Researcher: The target is bacterial 2-C-methyl-D-erythritol 2,4-cyclodiphosphate synthase: MAEQRIGLGFDVHPLAVEARPLFLGGARFDEVNGLAGHSDGDAVCHALADALLGAAGLGDVGELFPEDDPKTAGIPGLELLSRTVAKVRVKGLAPVSADVTIVAERPAISPRREEIRRHLAAALGVTAERVSVKATRPEGLGLSGDGAACIAIAVVSEP

The starting design is a 65-residue minibinder: GERTFLFHLEDFPTIDDFAKDLESKLALTKRSEKEKAGIKKLMTEAAKKLVADTPNATVEVVVSD

Predicted structure:
């Protein structure tokens, strides 16, 4: 059987100081302010990219998309994720599945869960059934107020 | 901000050793003590599950902060 490699990513973003759109897994939410970051602040895409890179032994998102690189300033999270998948494939590996848990007090995730699942599946090149999207509230876990976090598990293997 | 910590779970004899190293890394961040404790708890629980469910898998844990 082909050996599977598993990566775990965690990403947390505080709310941005200035008004900006909120993206989570490529879905736009208008009911809360966006997250801080060099990219568009999409904590879901960042966590999943880190999980993929960890599984593939390719480092982390900060190494591939440095904060001081103007060529990647404002990069959409789904594009960052797609480029990460491309690097995993150059290594001779392919995504198999993903499991993401979004930790946020707001916004409500469940109305947009299928949209997020389809966005992530498309970026990974897998069917939607291979992607699980879950949400949980912080429940006193000390997240920075209105910010958001994501825990991502990614499985890769040789094709 | 953006701080990235890379962990190879195979380098830690126990999950508690991983948790201690994660705690020391989080101490370098500007997050509140409550936030750091929550992150440590979440990541420790995730690592325990991975070890229990995939005993021969190689796991790398990346924390972006």
């Amino acid at each position: 059987m082909a050996e599977q490699r598993i990566g775990l990513g965690f990403d947390v973003h505080p709310l941005a100081v200035e008004a900006r759109p909120l993206f989570l897994g490529g879905a736009r939410f208008d009911e809360v302010n966006g997250l801080a970051g060099h990219s568009d602040g999409d904590a879901v895409c960042h966590a999943l990219a880190d999980a993929l890179l960890g599984a593939a032994g390719l480092g982390d998102v900060g190494e591939l998309f440095p904060e001081d690189d103007p060529k990647t300033a404002g990069i959409p999270g789904l594009e960052l994720l797609s480029r990460t998948v491309a690097k995993v494939r150059v290594k001779g590996l392919a995504p198999v599945s993903a499991d993401v848990t979004i930790v946020a007090e707001r916004p409500a995730i469940s109305p947009r869960r299928e949209e997020i699942r389809r966005h992530l599946a498309a970026a990974l090149g897998v069917t939607a059934e291979r992607v699980s999207v879950k949400a949980t509230r912080p429940e006193g876990l000390g997240l920075s107020g209105d910010g958001a976090a994501c825990i991502a598990i990614a499985v890769v293997s040789e094709p | 901000g953006e701080r990235t910590f890379l962990f190879h779970l195979e380098d830690f004899p126990t999950i508690d050793d991983f948790a201690k190293d994660l705690e020391s890394k989080l101490a370098l961040t500007k997050r509140s003590e409550k936030e750091k404790a929550g992150i440590k708890k979440l990541m420790t629980e995730a690592a325990k599950k991975l070890v229990a469910d995939t005993p021969n898998a190689t796991v790398e844990v990346v924390v972006s902060d």

What does the site look like?

Modeller: The target offers a strand from Arg5 to His13, with hydrophobic side chains at Ile6, Leu8, Phe10 and Val12. Nearby are its acidic Asp11, Asp50 and Asp60, and a loop carrying Leu141 and Leu143. All structures and binding outcomes here are computed, not measured.

Researcher: Take the start as our working design. In what direction, if any, would E35W+V59I+S64K move binding?

Modeller: Downward, by prediction. In the working design, binder Glu35 lies against target Gly142, Val59 grazes target Ile6, and Ser64 hydrogen-bonds to target Phe10 and Asp11. The variant cannot be placed reliably, so its contacts offer no explanation.

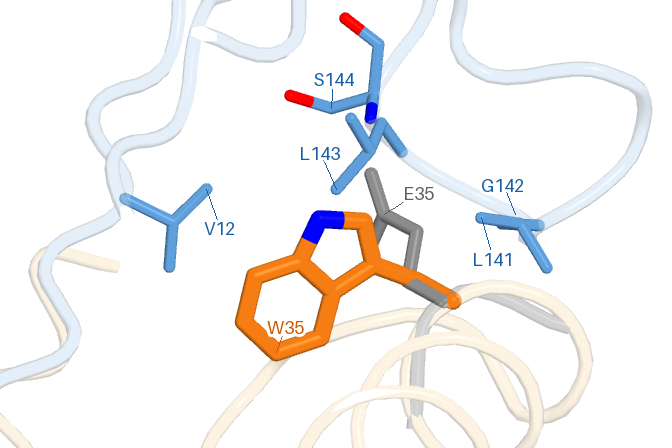
E35W laid onto the earlier pose near target Gly142 and Leu143, with the old side chain gray, the new one orange and target residues blue. Each close-up shows one of several predicted models, with close polar atoms joined by dashes; the description keeps to bonds found in a majority of the models.

Researcher: Does V62S+S64Y bind less well than the working design?

Modeller: No, it is predicted to bind far better, and becomes the working design. The binder's second strand changes register: the backbone at position 62 now pairs with target Phe10 and Val12 instead of Leu8 and Phe10. Binder Ser62 hydrogen-bonds to target Asp50, which valine's side chain cannot do, while Tyr64 lies against target His13, Pro14, Ala36 and Gly37. Either mutation, or both, could drive the gain.

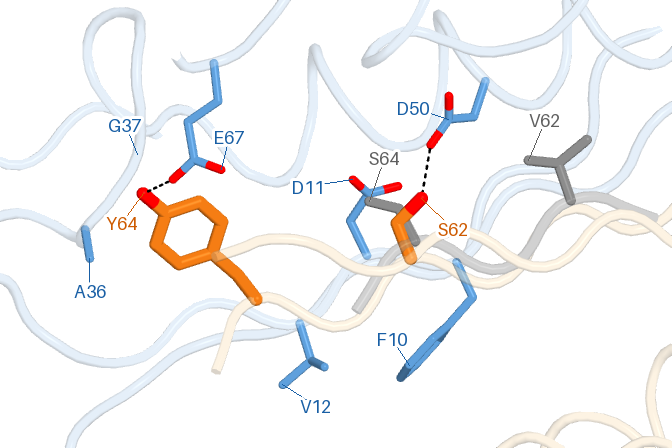
V62S+S64Y near target Asp11, Ala36, Gly37 and Asp50, with the old binder laid onto the new pose.

Researcher: Is G1H+S62F an improvement or a regression?

Modeller: A large predicted regression. Binder His1 finds no lasting contact. Phe62 keeps the backbone pairing and reaches target His13 and His46, but gives up the hydrogen bond to target Asp50, which may matter more than the added surface.

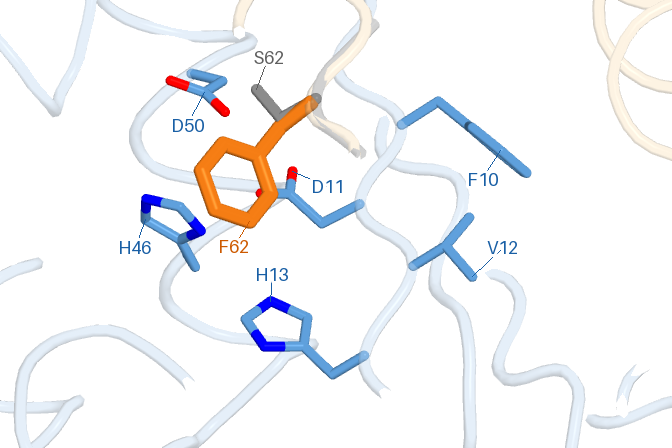
S62F with target Asp11, His13, His46 and Asp50.

Researcher: How does K34E+G38S+I39L stack up against the working design?

Modeller: Far behind in predicted binding. On the binder's second helix, Glu34 still meets target Gly142, Ser38 presses closer to target Leu141, and Leu39 extends from target Phe10 to Val12 and Leu143. These contacts do not explain the drop.

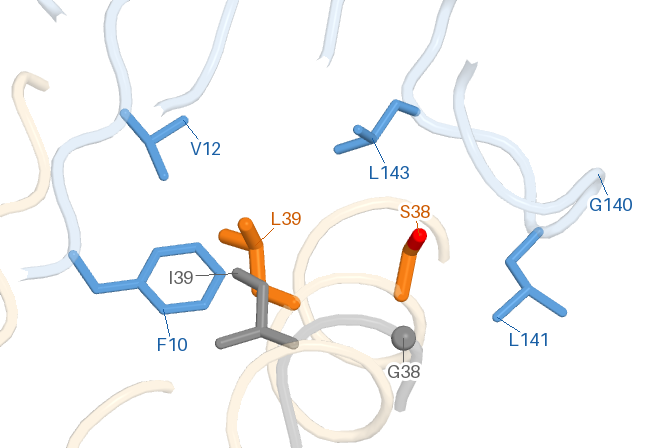
G38S+I39L with target Phe10, Val12, Leu141 and Leu143.

Researcher: Which way, if any, would G1Y+E35I move binding?

Modeller: Downward, as modelled. Binder Tyr1 only brushes target Glu67, as glycine does, while Ile35 turns a faint contact with target Gly142 and Leu143 into a firmer one. Binder Glu2 comes near target Glu67, so charge repulsion may contribute.

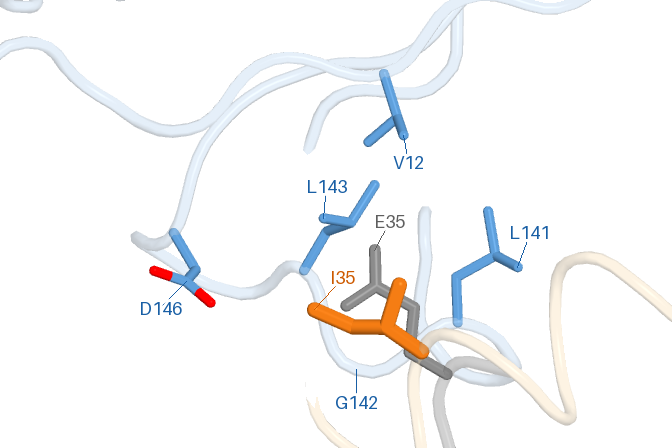
E35I with target Leu141, Gly142 and Leu143.

Researcher: Does T54M+S62I bind less well?

Modeller: Yes, far less well in the prediction. In the binder's loop, Met54 keeps target Ile6 and adds Gln4. Binder Ile62 retains the strand pairing but puts hydrocarbon against target Asp50. As with phenylalanine, losing the serine's hydrogen bond is a plausible cost.

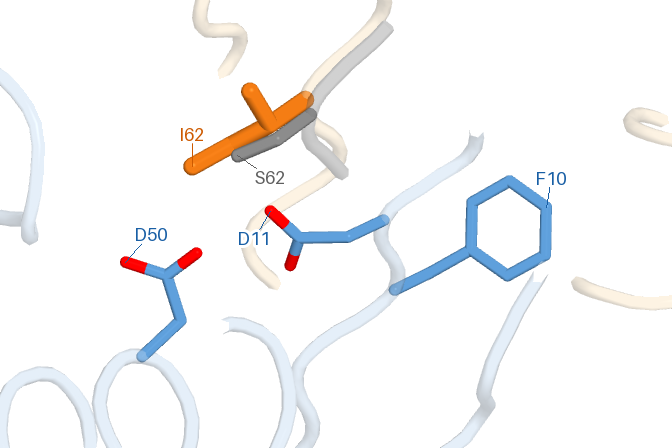
S62I with target Phe10, Asp11 and Asp50.

Researcher: Is G38A+L42R a step forward or back?

Modeller: A long step back for computed binding. Binder Ala38 fits closer to target Leu141, but position 42 trades target Phe10 for Ile151. Arginine brings a charge onto a hydrophobic surface, where shedding water is probably expensive.

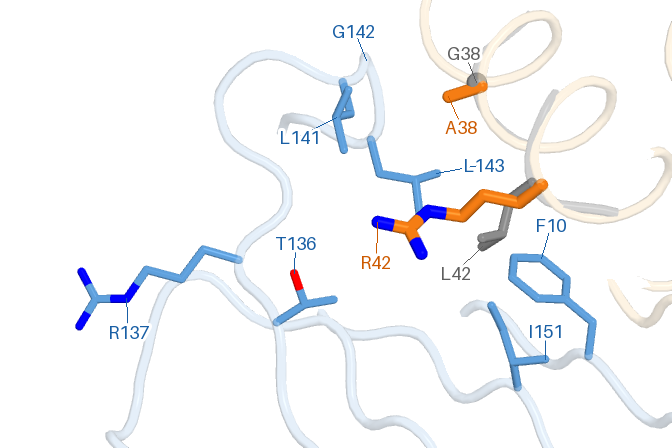
G38A+L42R with target Phe10, Leu141 and Ile151.

Researcher: How does A46N+E60T compare with the working design?

Modeller: It is predicted to be ahead, and both mutations carry forward. Binder Glu60 sits near target Asp50 and Asp60; threonine removes that like charge, suits a strand and preserves the backbone pairing with target Leu8 and Phe10. Binder Asn46 also meets target Leu8 more fully than alanine, so charge relief may be only part of the reason.

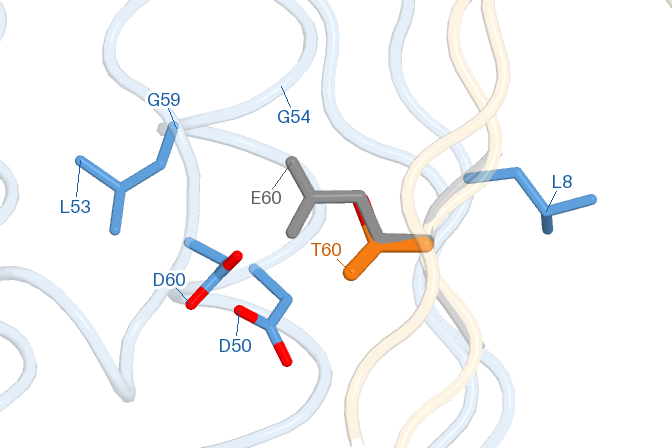
E60T with target Leu8, Asp50 and Asp60.

Researcher: In what direction would G1R+Y64Q move binding?

Modeller: Downward, by prediction. Binder Arg1 has no stable partner. Gln64 loses the tyrosine's contacts around target Pro14 and Ala36, and its backbone pairs with target Phe10 instead of Val12. The binder shifts, suggesting that the ring helps hold the strand in register.

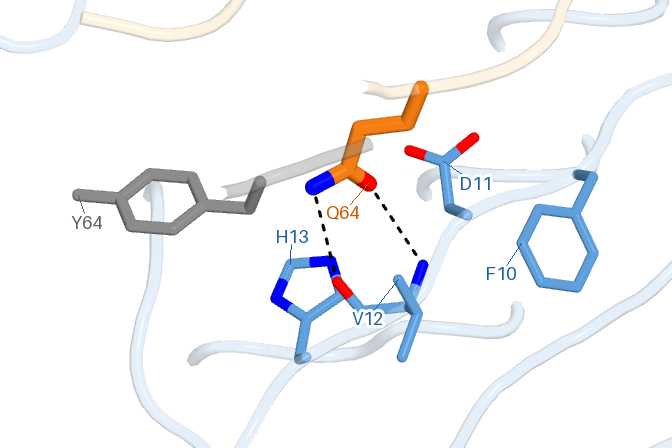
Y64Q near target Phe10, Asp11 and Val12, with the old binder laid onto the new pose.

Researcher: Does M43Y+T60N bind less well than the working design?

Modeller: Yes, its expected binding is far weaker. Binder Met43 normally rests on target Leu8 and Phe10, and Thr60 pairs with their backbone. Tyrosine might crowd that surface, and asparagine favors strands less than threonine, but there is no dependable placement to check either idea against.

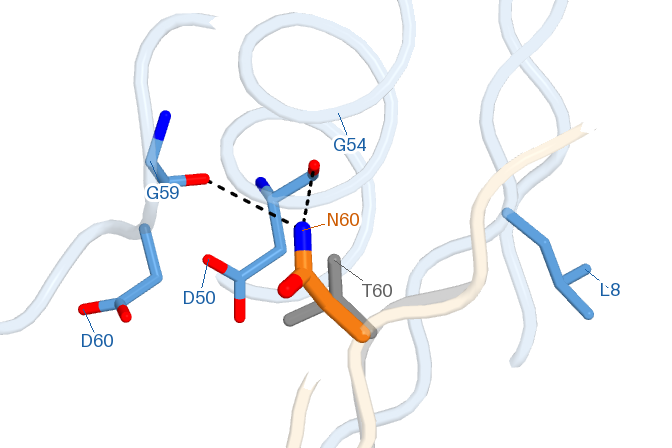
T60N with target Leu8, Asp50 and Gly54.

Researcher: Is E35I+D53I+T54N an improvement or a regression?

Modeller: A predicted improvement, making it the working design. Binder Asn54 keeps the contact with target Ile6 and adds a hydrogen bond to the backbone of target Gln4. Ile53 grazes target Ile6, where aspartate has no steady contact, and Ile35 offers target Leu143 a nonpolar neighbor in place of glutamate. E35I also appears in a losing variant, so it cannot simply take the credit.

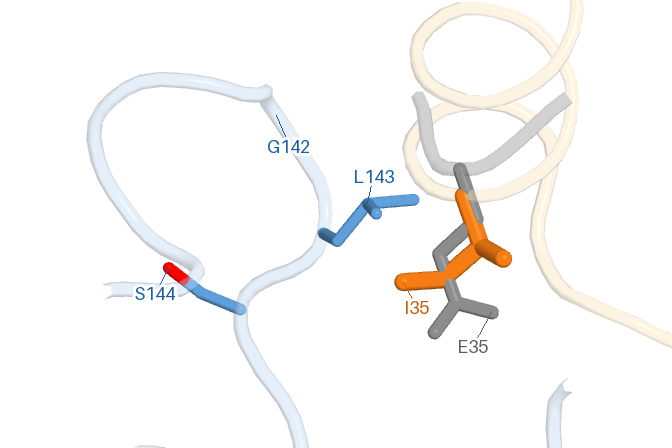
E35I with target Gly142, Leu143 and Ser144.

Researcher: How does G1R+R31N stack up?

Modeller: Behind, as computed. Binder position 1 still just skims target Glu67. Asn31 loses the arginine's light contacts with target Val12, His13 and Pro14, while binder Leu42 leaves target Phe10 and Leu141 for Leu143. The helix may be seated less well.

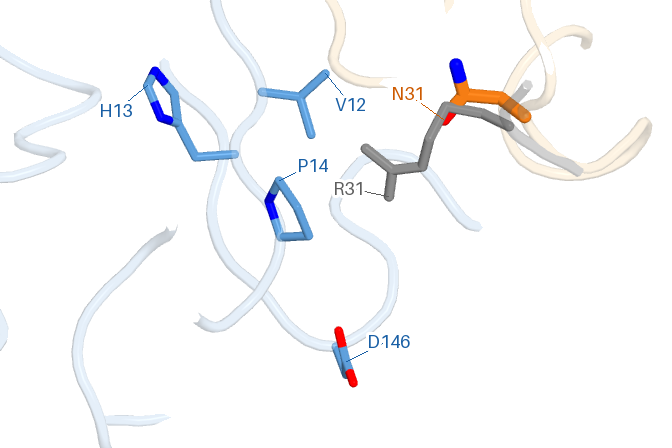
R31N with target Val12, His13 and Pro14.

Researcher: Which way would A57G+Y64V move binding?

Modeller: Sharply downward in the prediction. The mutations remove the binder's methyl group beside target Ile6 and its ring beside target His13 and Pro14. That could loosen both ends of the strand, though the variant's position on the target is too uncertain to tell.

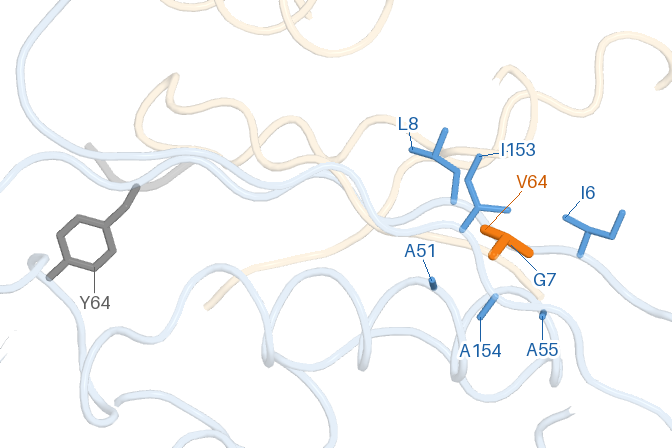
The Y64V variant laid onto the earlier pose, with target Ile6, Gly7 and Leu8.

Researcher: Does K34H+A57L bind less well?

Modeller: No, it is predicted to bind about as well, and the working design stays. Binder Lys34 only skims target Gly142, whereas histidine settles there and hydrogen-bonds to the backbone of target Gly140. Leu57 adds target Gly7 to Ile6. Binder Leu42 loses target Phe10 and Leu141, however, perhaps cancelling those gains.

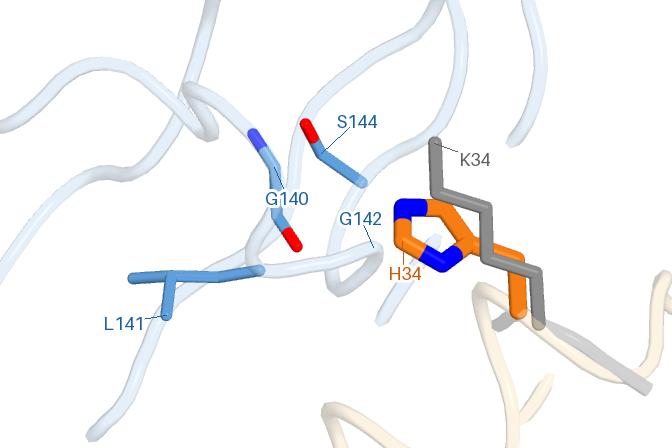
K34H with target Gly140, Leu141 and Gly142.

Researcher: Is T58Q+V63L an improvement or a regression?

Modeller: A large regression in modelled binding. Binder Leu63 meets target Val12 as valine does. Gln58, though, loses the threonine's pairing with target Ile6 and its hydrogen bonds to the backbone of target Gly54 and Ala55. A short hydroxyl side chain seems to fit there better than a long amide.

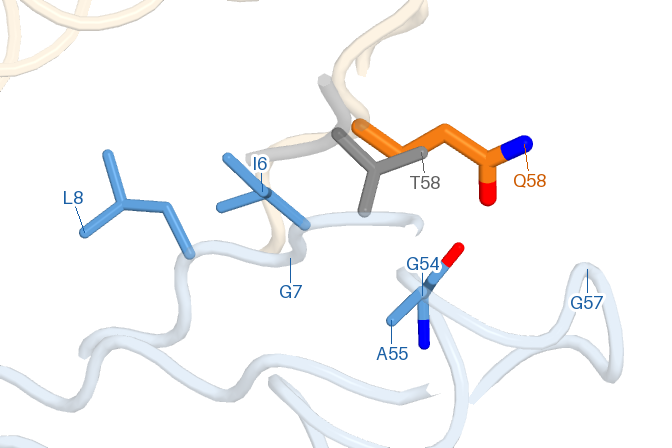
T58Q with target Ile6, Leu8, Gly54 and Ala55.

Researcher: Where does M43W+Y64K stand against the working design?

Modeller: Far behind, by prediction. No trustworthy bound arrangement emerges, so any reason is tentative. Tryptophan may be too bulky for methionine's place on target Leu8 and Phe10, and lysine lacks the flat face that tyrosine presents to target His13 and Pro14.

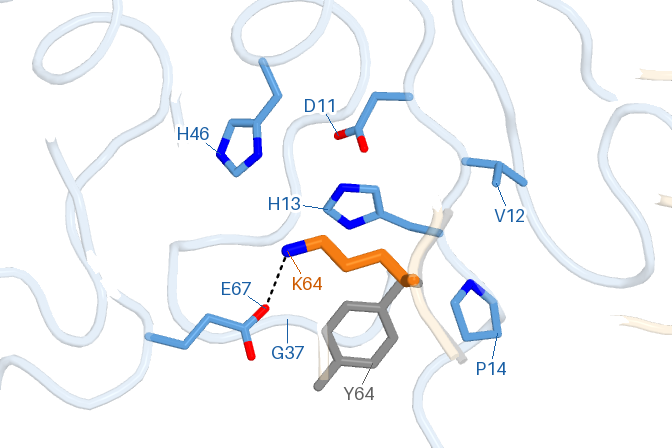
Y64K with target Val12, His13, Pro14 and Gly37.

Researcher: In what direction would N54Q+T60W move binding?

Modeller: Steeply downward, as computed. Binder Gln54 adds a hydrogen bond to the backbone of target Ile6, and Trp60 spreads beyond target Asp50 to Leu53, Gly54, Gly59 and Asp60. Meanwhile binder Thr4 loses target Asp60, and binder Ala57 loses target Ile6. The larger side chains may displace their neighbors.

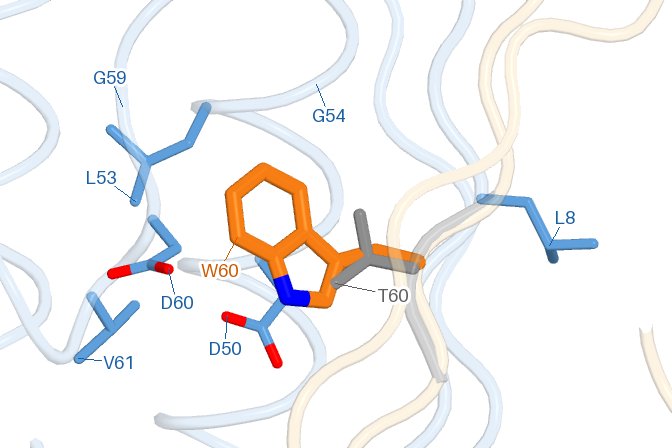
T60W with target Asp50, Leu53, Gly59 and Asp60.

Researcher: Does R31D+K34I bind less well than the working design?

Modeller: Yes, predicted binding is weaker. Binder Asp31 loses the arginine's light touch around target His13, and Ile34, like lysine, hardly reaches the target loop at Gly142. Binder Ile35 and Leu42 lose target Leu143 and Leu141 respectively, which may account for the decline.

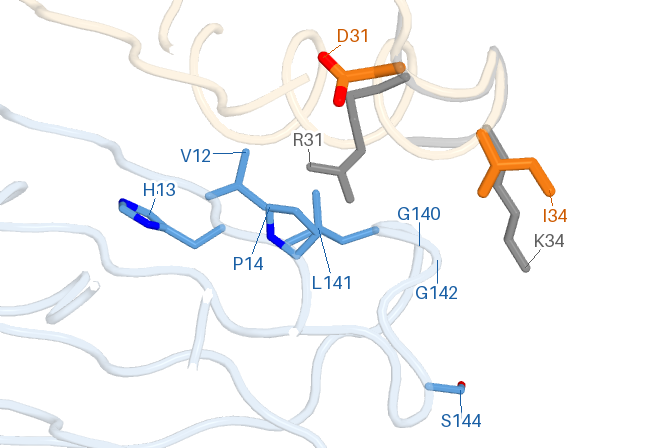
R31D+K34I with target His13, Pro14, Gly140 and Gly142.

Researcher: Which design is best overall?

Modeller: The one carrying E35I+A46N+D53I+T54N+E60T+V62S+S64Y. It has a confidently modelled interface and is predicted to bind far better than the start: GERTFLFHLEDFPTIDDFAKDLESKLALTKRSEKIKAGIKKLMTENAKKLVAINPNATVTVSVYD

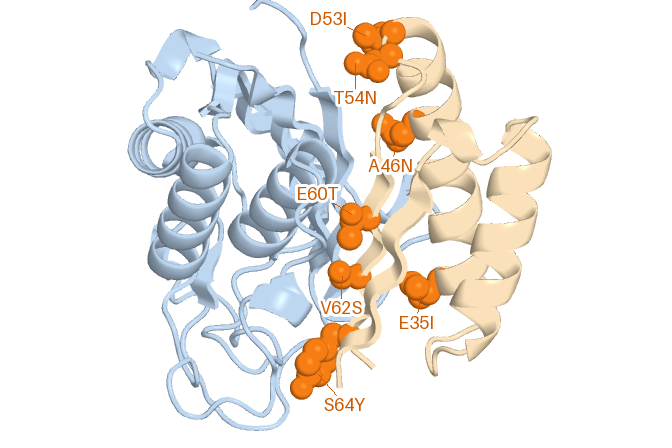
The whole final complex, with the target pale blue, the binder pale orange and side chains that differ from the start as orange spheres.

Researcher: What does this target want from a binder?

Modeller: The predictions favor a binder strand paired with the target backbone from Ile6 to Val12. Because the mutations come in groups, individual preferences are inferences. Small hydroxyl side chains appear to suit that strand: binder Thr58 reaches the backbone of target Gly54 and Ala55, Thr60 sits uncharged beside target Asp50, and Ser62 hydrogen-bonds to the same aspartate. At the strand's end, an aromatic Tyr64 covers the target patch around Pro14 and Ala36.

On the binder's helix, the predictions favor nonpolar Ile39, Leu42 and Met43 over target Leu8, Phe10 and Leu141. In the following loop, binder Asn54 and Ala57 lie against target Ile6. Variants fare worse with bulky side chains at binder positions 43, 60 or 62, an acid at 60, arginine at 42, or a replacement for Arg31, Thr58 or Tyr64. Extra contact alone does not reliably improve predicted binding.